# Mutating a minibinder against a bacterial LAGLIDADG homing endonuclease domain

A histidine stood at the tip of a target strand, just ahead of a pair of glycines, in a site rich in tyrosines and arginines. The target was a bacterial homing endonuclease LAGLIDADG domain-containing protein, possibly a single domain of it, and the binder was a 93-residue minibinder. All structures and binding outcomes here were computed, not measured.

Target sequence: MTADVNTRPSQRPVLTDFERGVVVGVLIGEGSFGGDGRQPHVTLRMHVRHESLFRWLIGLFPRTRLYGPYTHGGRSYFQWMARGPALVHDLLPILERGLAHGLDDPAADRLMAMRERYASYIERERRSPTKTTEELRPGALG

Starting binder: MVEKFKEILKDYDYEIDEDEDFIKVFVAVGNYDLQLQIDPDSPDYAVLLTFKVDKDGDLHPISEEELEDFTEEDIIEILKERAELINEAVKEE

Predicted starting complex, target first:
Amino acid sequence: MTADVNTRPSQRPVLTDFERGVVVGVLIGEGSFGGDGRQPHVTLRMHVRHESLFRWLIGLFPRTRLYGPYTHGGRSYFQWMARGPALVHDLLPILERGLAHGLDDPAADRLMAMRERYASYIERERRSPTKTTEELRPGALG
Amino acid sequence: MVEKFKEILKDYDYEIDEDEDFIKVFVAVGNYDLQLQIDPDSPDYAVLLTFKVDKDGDLHPISEEELEDFTEEDIIEILKERAELINEAVKEE
């Protein structure tokens, strides 16, 4: 039996209260809460002049993706997307906490609808997102 | 599929983008923006999004519709039909 390894680095971002507030506020106003039928997606689409906001979001959530810029209709915009582990582990707890106090009922309803639509995916991801697949008896292989 | 989108959308202001995550087709109609998003790993499933574009060029979500069990041709025609509906509504304003 190897020595007890009782500390693991946290994979979740640690945000200040200010940072959490900005994230929740931006997504209340501009965010889309949806998915692709298999997993939930949270996205933000804004004009390229907001580039510093998008870069800041990527810094807070390095497992999210920035797409674009897209240019059509006389406008240019970026798309930022959280999905998979980035959504379930990094972003979703922030949204759940920030919307828990009745801050904005329409956003809370959209978040709830997304969570209900993709409940199986979210539950599965939360239980064991990094566990190694083991044989029938985990302790026997060591 | 991309060539069919180009053919059907030739009279619209459109953009098509492909990467390893998505095929995205955008159609601008006045102050509205349609986005069709297709996951290459699930080709019989697509999401059709509609946005209202404000005076600053920022997109505000109106709707998100899941298109399940449609053929490629059906998805293309649905996008065209939606663009036409919006175009007619914008003309009446």

Each design was made from the best design so far, initially the starting binder, and compared with it. Mutations were always in the binder.

## Histidine in place of Glu15, glutamate in place of Asp41, leucine in place of Phe51

This design ranked lower. On the binder's first strand, Glu15 had lain against target Tyr70, Thr71 and His72, hydrogen bonding to the Thr71 backbone and to His72. Histidine kept only the packing on His72. Leucine scarcely reached target Arg45, where Phe51 had rested, and loop position 41 stayed peripheral. Either loss could have mattered.

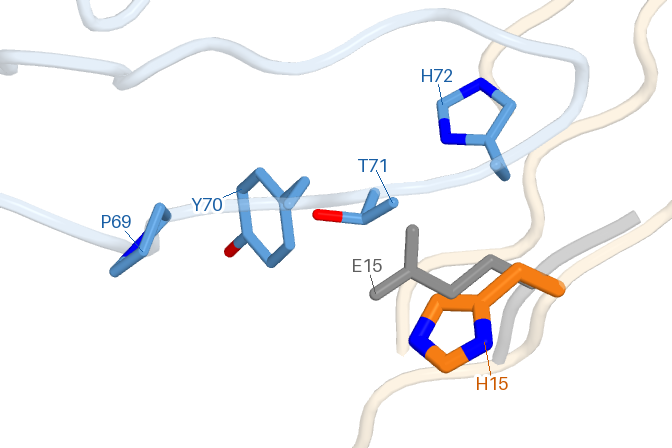
Histidine in place of Glu15 beside target Tyr70, Thr71 and His72, with the old side chain gray, the new one orange and target residues blue. Throughout, dashed lines are the polar contacts of just the one model drawn; the text goes by what most predictions agree on, which may be fewer bonds.

## Tyrosine in place of Asp19, histidine in place of Phe26, leucine in place of Ala28

These mutations were predicted to weaken binding greatly, and the binder could not be placed reliably. From the second strand, Phe26 had met target Tyr70, His72 and Tyr77, with Ala28 also against His72, while Asp19 only grazed target Tyr67. A more polar ring and a bulkier neighbour may have fitted the aromatic patch poorly.

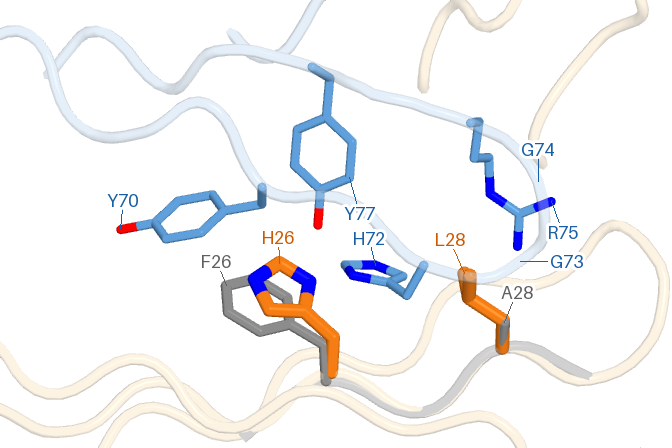
Histidine in place of Phe26 and leucine in place of Ala28, overlaid on the earlier pose near target Tyr70, His72 and Tyr77.

## Asparagine in place of His60

The ranking was essentially unchanged, and the mutation was not kept. Asparagine gave up the hydrogen bond from fifth-strand His60 to target Glu30, and binder Asp58 lost its bond to the target's His47 backbone. Neither appeared essential.

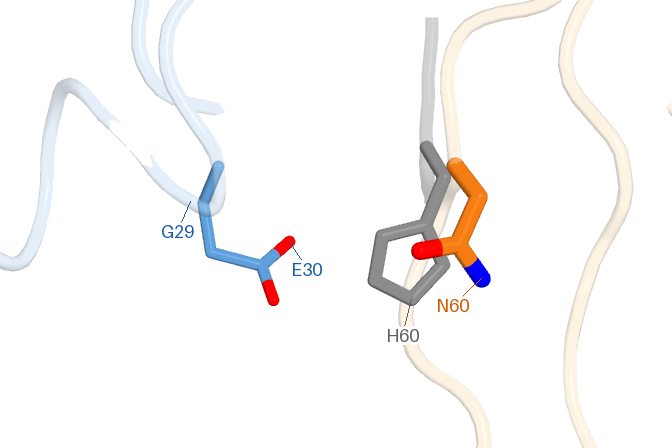
Asparagine in place of His60, near target Gly29 and Glu30.

## Alanine in place of Glu15

The modelled interaction got much weaker. Alanine still touched target His72, but lost both hydrogen bonds and the packing against target Tyr70 and Thr71. As a lone mutation, it suggested that this target strand needed glutamate's reach and hydrogen-bond acceptors, which a methyl group lacks.

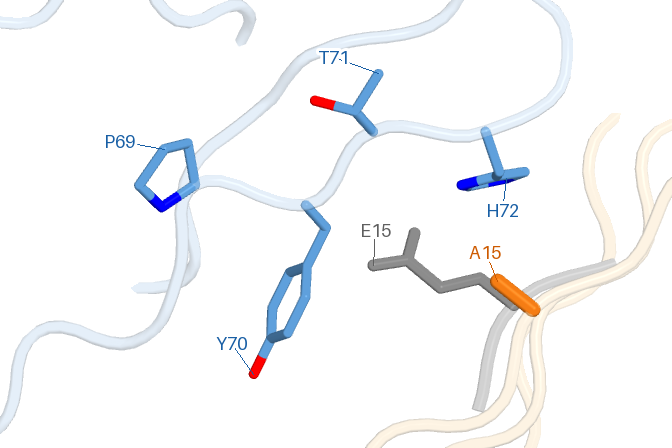
Alanine in place of Glu15, beside target Tyr70, Thr71 and His72.

## Tyrosine in place of Gln35

This design was expected to be a weaker binder. Gln35, on the third strand, had hydrogen bonded to target Arg45 and Gln79. Tyrosine kept the Gln79 bond but merely leaned on Arg45, and binder Phe26 and Asp33 lost contacts with target Tyr77. The slimmer amide probably suited this polar spot better.

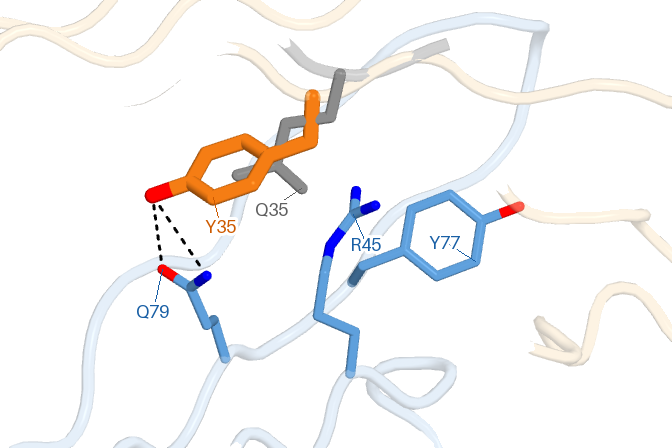
Tyrosine in place of Gln35, among target Arg45, Tyr77 and Gln79.

## Glutamate in place of Asp21, serine in place of Phe26, glutamate in place of Asp33

The combination ranked far lower. Loop residue Asp21 had formed salt bridges with target Arg65 and Arg83, Phe26 had covered the aromatic patch, and third-strand Asp33 had engaged target His72, Arg75 and Tyr77. The binder shifted, and no replacement held a lasting contact. Losing the ring was a plausible cause, though not an isolated one.

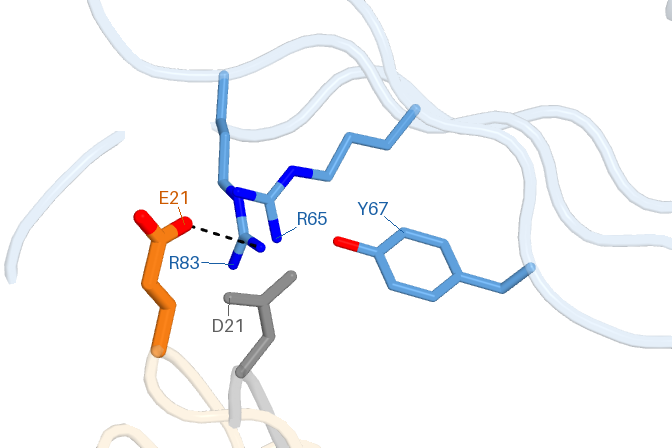
Glutamate in place of Asp21, with target Arg65, Tyr67 and Arg83.

## Proline in place of Tyr32

Proline was predicted to weaken binding sharply. Tyr32 had only brushed target Arg75, yet the binder adopted a different pose. Proline lacks a backbone amide hydrogen and restricts backbone angles, so it may have distorted the third strand, which carried binder Asp33 and Gln35.

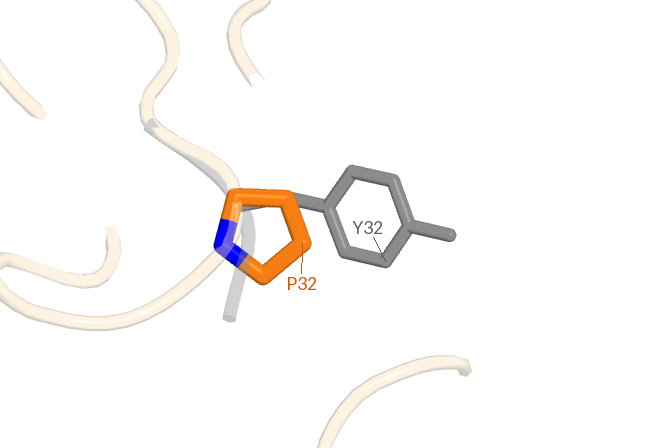
Proline in place of Tyr32, with the old binder overlaid on the new pose and no target residue close enough to draw.

## Glycine in place of Asp17, glycine in place of Asp33, histidine in place of Gln37

This design ranked far lower and yielded no dependable pose. Asp17 had rested on target Tyr70, Asp33 had made its polar contacts around target His72, and Gln37 had skimmed target His41, Arg45, Gln79 and Met81. The glycines removed contacting side chains and may also have loosened the binder's sheet.

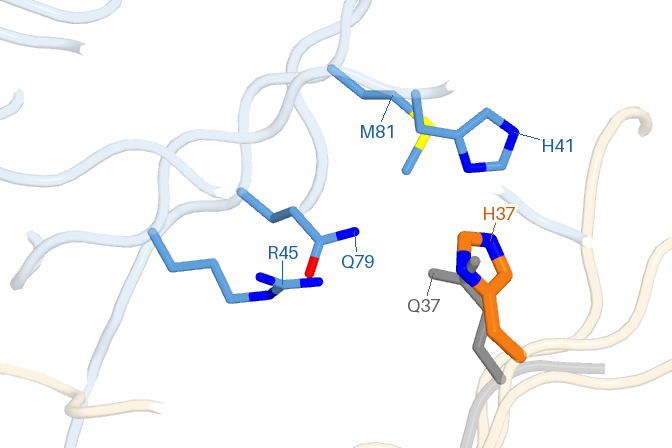
Histidine in place of Gln37, near target His41, Arg45, Gln79 and Met81.

## Glutamate in place of Asp13, tryptophan in place of Asp21, glutamate in place of Phe26

A much weaker binder was expected from these mutations. The pose changed: loop position 13 left target His72 and Gly73 for Gly37 and Arg38, and Glu26 sat by target Asp36 and His41. Tryptophan found no stable partner. The new contacts apparently could not replace the aromatic packing and Asp21's salt bridges.

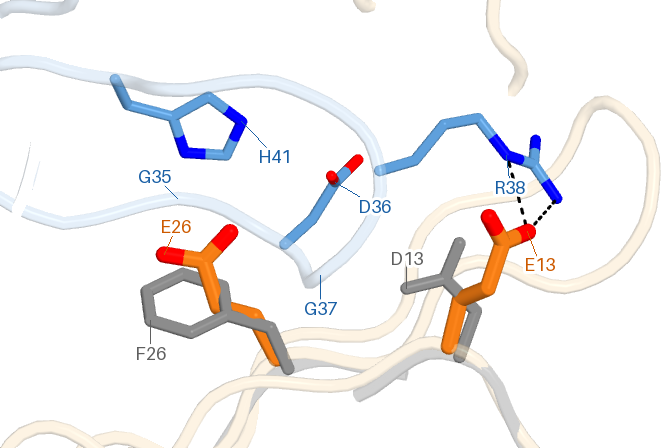
Glutamates in place of Phe26 and Asp13 near target Asp36, Arg38 and His41, with the old binder overlaid on the new pose.

## Glutamate in place of Asp17, valine in place of Ala28, phenylalanine in place of Glu66

The modelled interaction got weaker. Position 17 stayed on target Tyr70, while position 28 moved from target His72 to Arg75. On the fifth strand, phenylalanine lay against target Asp36, Gly37 and Arg117 but sacrificed the Arg117 salt bridge and a hydrogen bond to target Tyr118. Binder Glu15 also lost its bond to target Thr71. These polar losses may have outweighed the added packing.

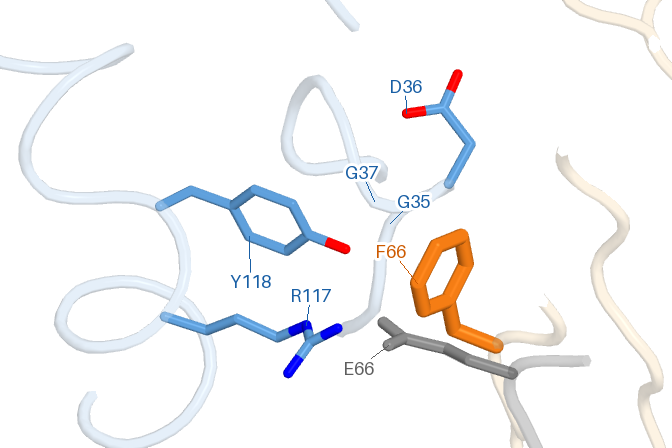
Phenylalanine in place of Glu66, beside target Asp36, Gly37, Arg117 and Tyr118.

## Glutamate in place of Asp21

Alone, this mutation ranked higher and gave the new best design so far. Glutamate retained the salt bridges to target Arg65 and Arg83 and the hydrogen bond to target Tyr67. Binder Phe26 and Asp33 exchanged contacts with target Tyr77 for Arg45, and binder Glu20 lost its bridge to target Arg65. The longer acid perhaps reached the arginines more comfortably, although the contacts did not clearly explain the gain. Its earlier poor showing probably involved the accompanying mutations.

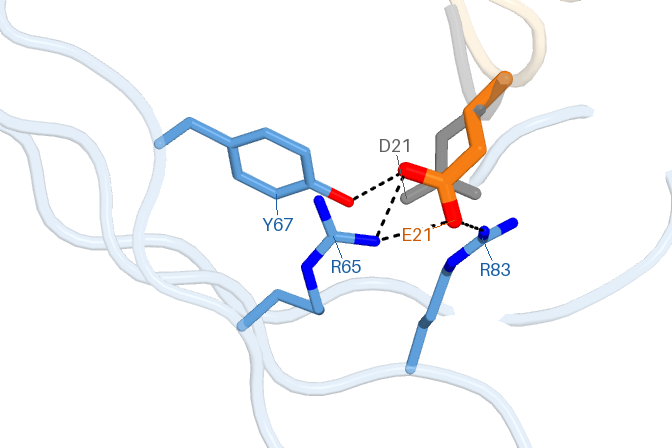
Glutamate in place of Asp21, beside target Arg65, Tyr67 and Arg83.

## Asparagine in place of Asp39, glycine in place of Ala46, asparagine in place of Asp58

Added to the Glu21 design, these mutations were predicted to weaken binding. Loop residue Asn39 hydrogen bonded to target Asp36, removing a like-charge pairing along with a salt bridge to target Arg38. On the fifth strand, Asn58 lost the salt bridge to target Arg49 and the hydrogen bond to target His50. That loss, or a fourth strand loosened by glycine, could have explained the result.

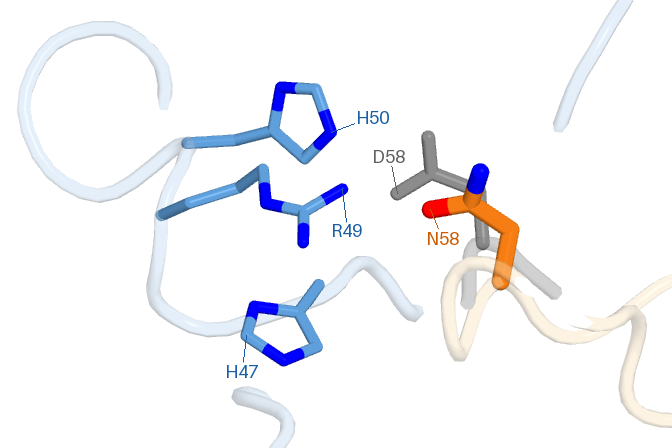
Asparagine in place of Asp58, near target His47, Arg49 and His50.

## Lysine in place of Glu15

The charge reversal ranked far lower. Like alanine and histidine, lysine kept only the packing against target His72. Length alone seemed insufficient, since lysine's charged amine cannot accept a hydrogen bond from the target's Thr71 backbone.

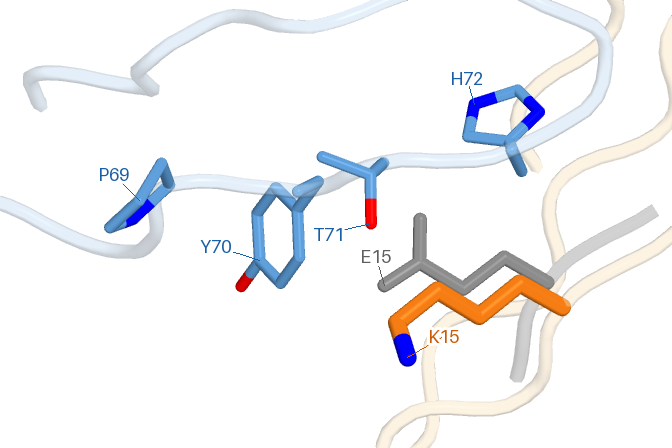
Lysine in place of Glu15, beside target Tyr70, Thr71 and His72.

## Alanine in place of Asp13, histidine in place of Asp58, leucine in place of Glu64

This design was expected to be a far weaker binder, and its placement was uncertain. Asp13 had bonded to the target's Gly73 backbone, Asp58 had held target Arg49 and His50, and Glu64 had lightly touched target Ser32 and Phe33. Removing widely separated polar anchors together may have been too costly.

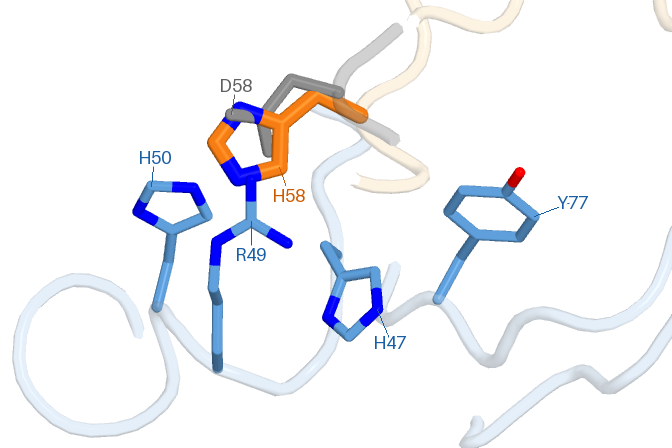
Histidine in place of Asp58, overlaid on the earlier pose near target His47, Arg49, His50 and Tyr77.

## Valine in place of Ile86

The modelled interaction weakened. Neither residue, on the binder's second helix, made sustained contact with the target. Elsewhere, binder Phe26 and Asp33 left target Arg45 for Tyr77 and Arg75, respectively. Direct contacts offered no explanation, but the smaller side chain may have altered the binder's internal packing.

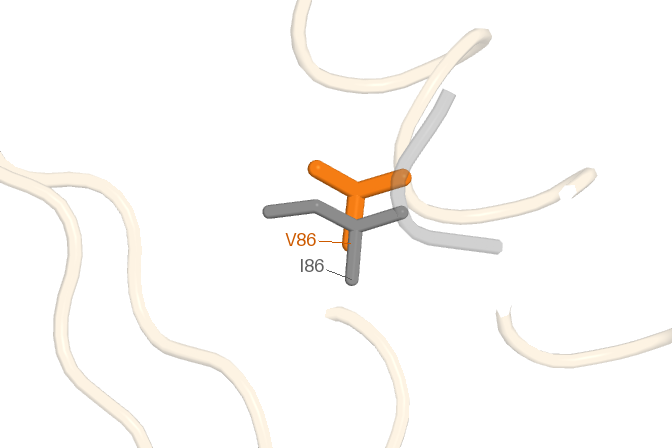
Valine in place of Ile86, with no target residue near enough to draw.

## Serine in place of Tyr45

Serine ranked lower. From the fourth strand, Tyr45 had covered target Asp36 and Gly37 and hydrogen bonded to target Arg117 and Tyr118. Serine bonded to the target's Asp36 backbone and touched Arg38, but seemed too short to span both that loop and the helix.

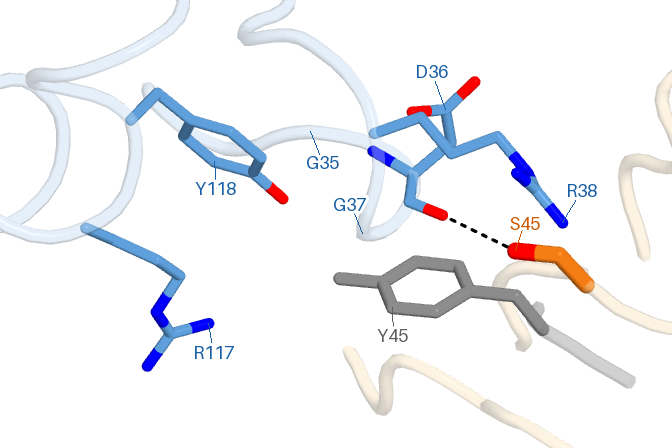
Serine in place of Tyr45, with target Asp36, Gly37, Arg38, Arg117 and Tyr118.

## Asparagine in place of Glu15, arginine in place of Gln37, threonine in place of Asp58

Together these were predicted to weaken binding greatly. Arg37 gained hydrogen bonds to target His41 and the Gly35 backbone, plus packing on target Met81. However, Asn15 hardly reached the target strand around Thr71, and Thr58 lost target Arg49 and His50. Whatever arginine contributed, it apparently did not offset removing both acids.

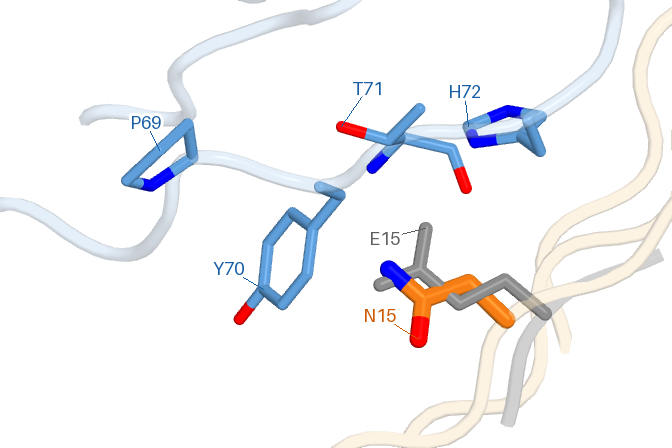
Asparagine in place of Glu15, beside target Tyr70, Thr71 and His72.

## Asparagine in place of Asp39, aspartate in place of Ser42, glutamine in place of Glu64

The modelled interaction got stronger, and all three mutations were kept. Asn39 again replaced a like-charge pairing with a hydrogen bond to target Asp36. This time Asp42, in the same binder loop, supplied the salt bridge to target Arg38 that position 39 had surrendered. Gln64, on the fifth strand, bonded to the target's Phe33 backbone. Better charge matching was a reasonable explanation, though no mutation was tested alone. Binder Glu15 lost its contacts with target His72 but still held Tyr70 and Thr71.

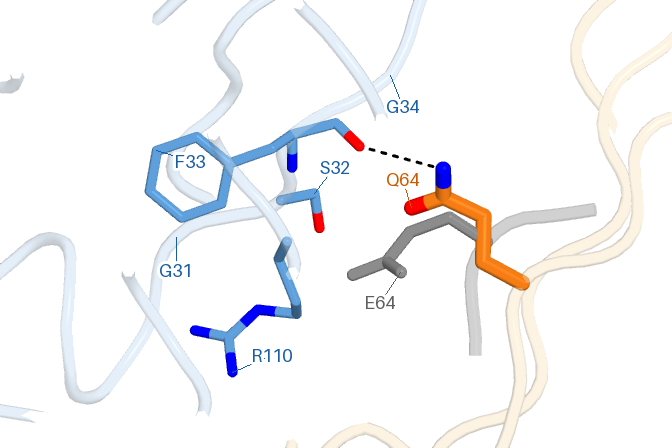
Glutamine in place of Glu64, near target Ser32, Phe33 and Gly34.

## The final design and what the predictions favored

The overall best carried glutamate in place of Asp21, asparagine in place of Asp39, aspartate in place of Ser42 and glutamine in place of Glu64. It ranked far higher than the starting binder, and its interface was predicted with confidence.

Final binder: MVEKFKEILKDYDYEIDEDEEFIKVFVAVGNYDLQLQINPDDPDYAVLLTFKVDKDGDLHPISQEELEDFTEEDIIEILKERAELINEAVKEE

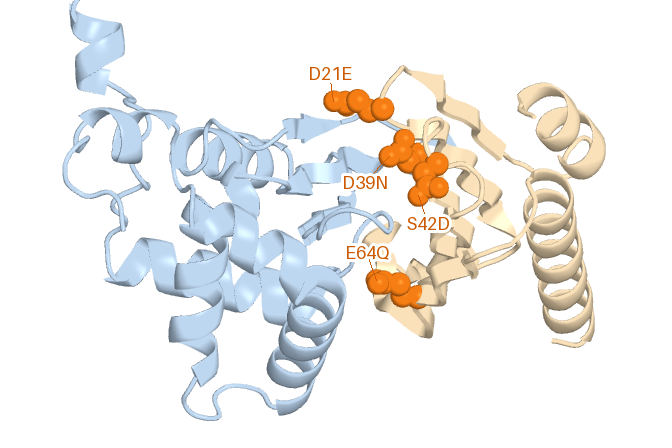
The whole final complex, with the target pale blue, the binder pale orange and side chains that differed from the start as orange spheres.

The predictions favored a sheet presenting well-placed acids. The clearest case was binder Glu15, bonded to the target's Thr71 backbone: alanine or lysine alone ranked far lower, and designs containing histidine or asparagine there also fell. At binder position 21, glutamate was preferred to aspartate for target Arg65 and Arg83. Acids at binder positions 42, 58 and 66 faced target Arg38, Arg49 and Arg117, respectively, with support only from combined mutations.

Near the target's acidic Asp36 and its Phe33 backbone, the favored design used neutral amides, Asn39 and Gln64. Binder Gln35 suited target Arg45 and Gln79 better than tyrosine did. Aromatic rings supplied packing: binder Tyr45 against target Asp36 and Gly37 and, on less direct evidence, Phe26 against target Tyr70 and His72 and Phe51 against target Arg45.

The predictions disfavored stripping the anchoring acids, shrinking those rings, and designs that introduced proline or glycine into the strands. Even trimming binder Ile86, away from the interface, was predicted to weaken binding.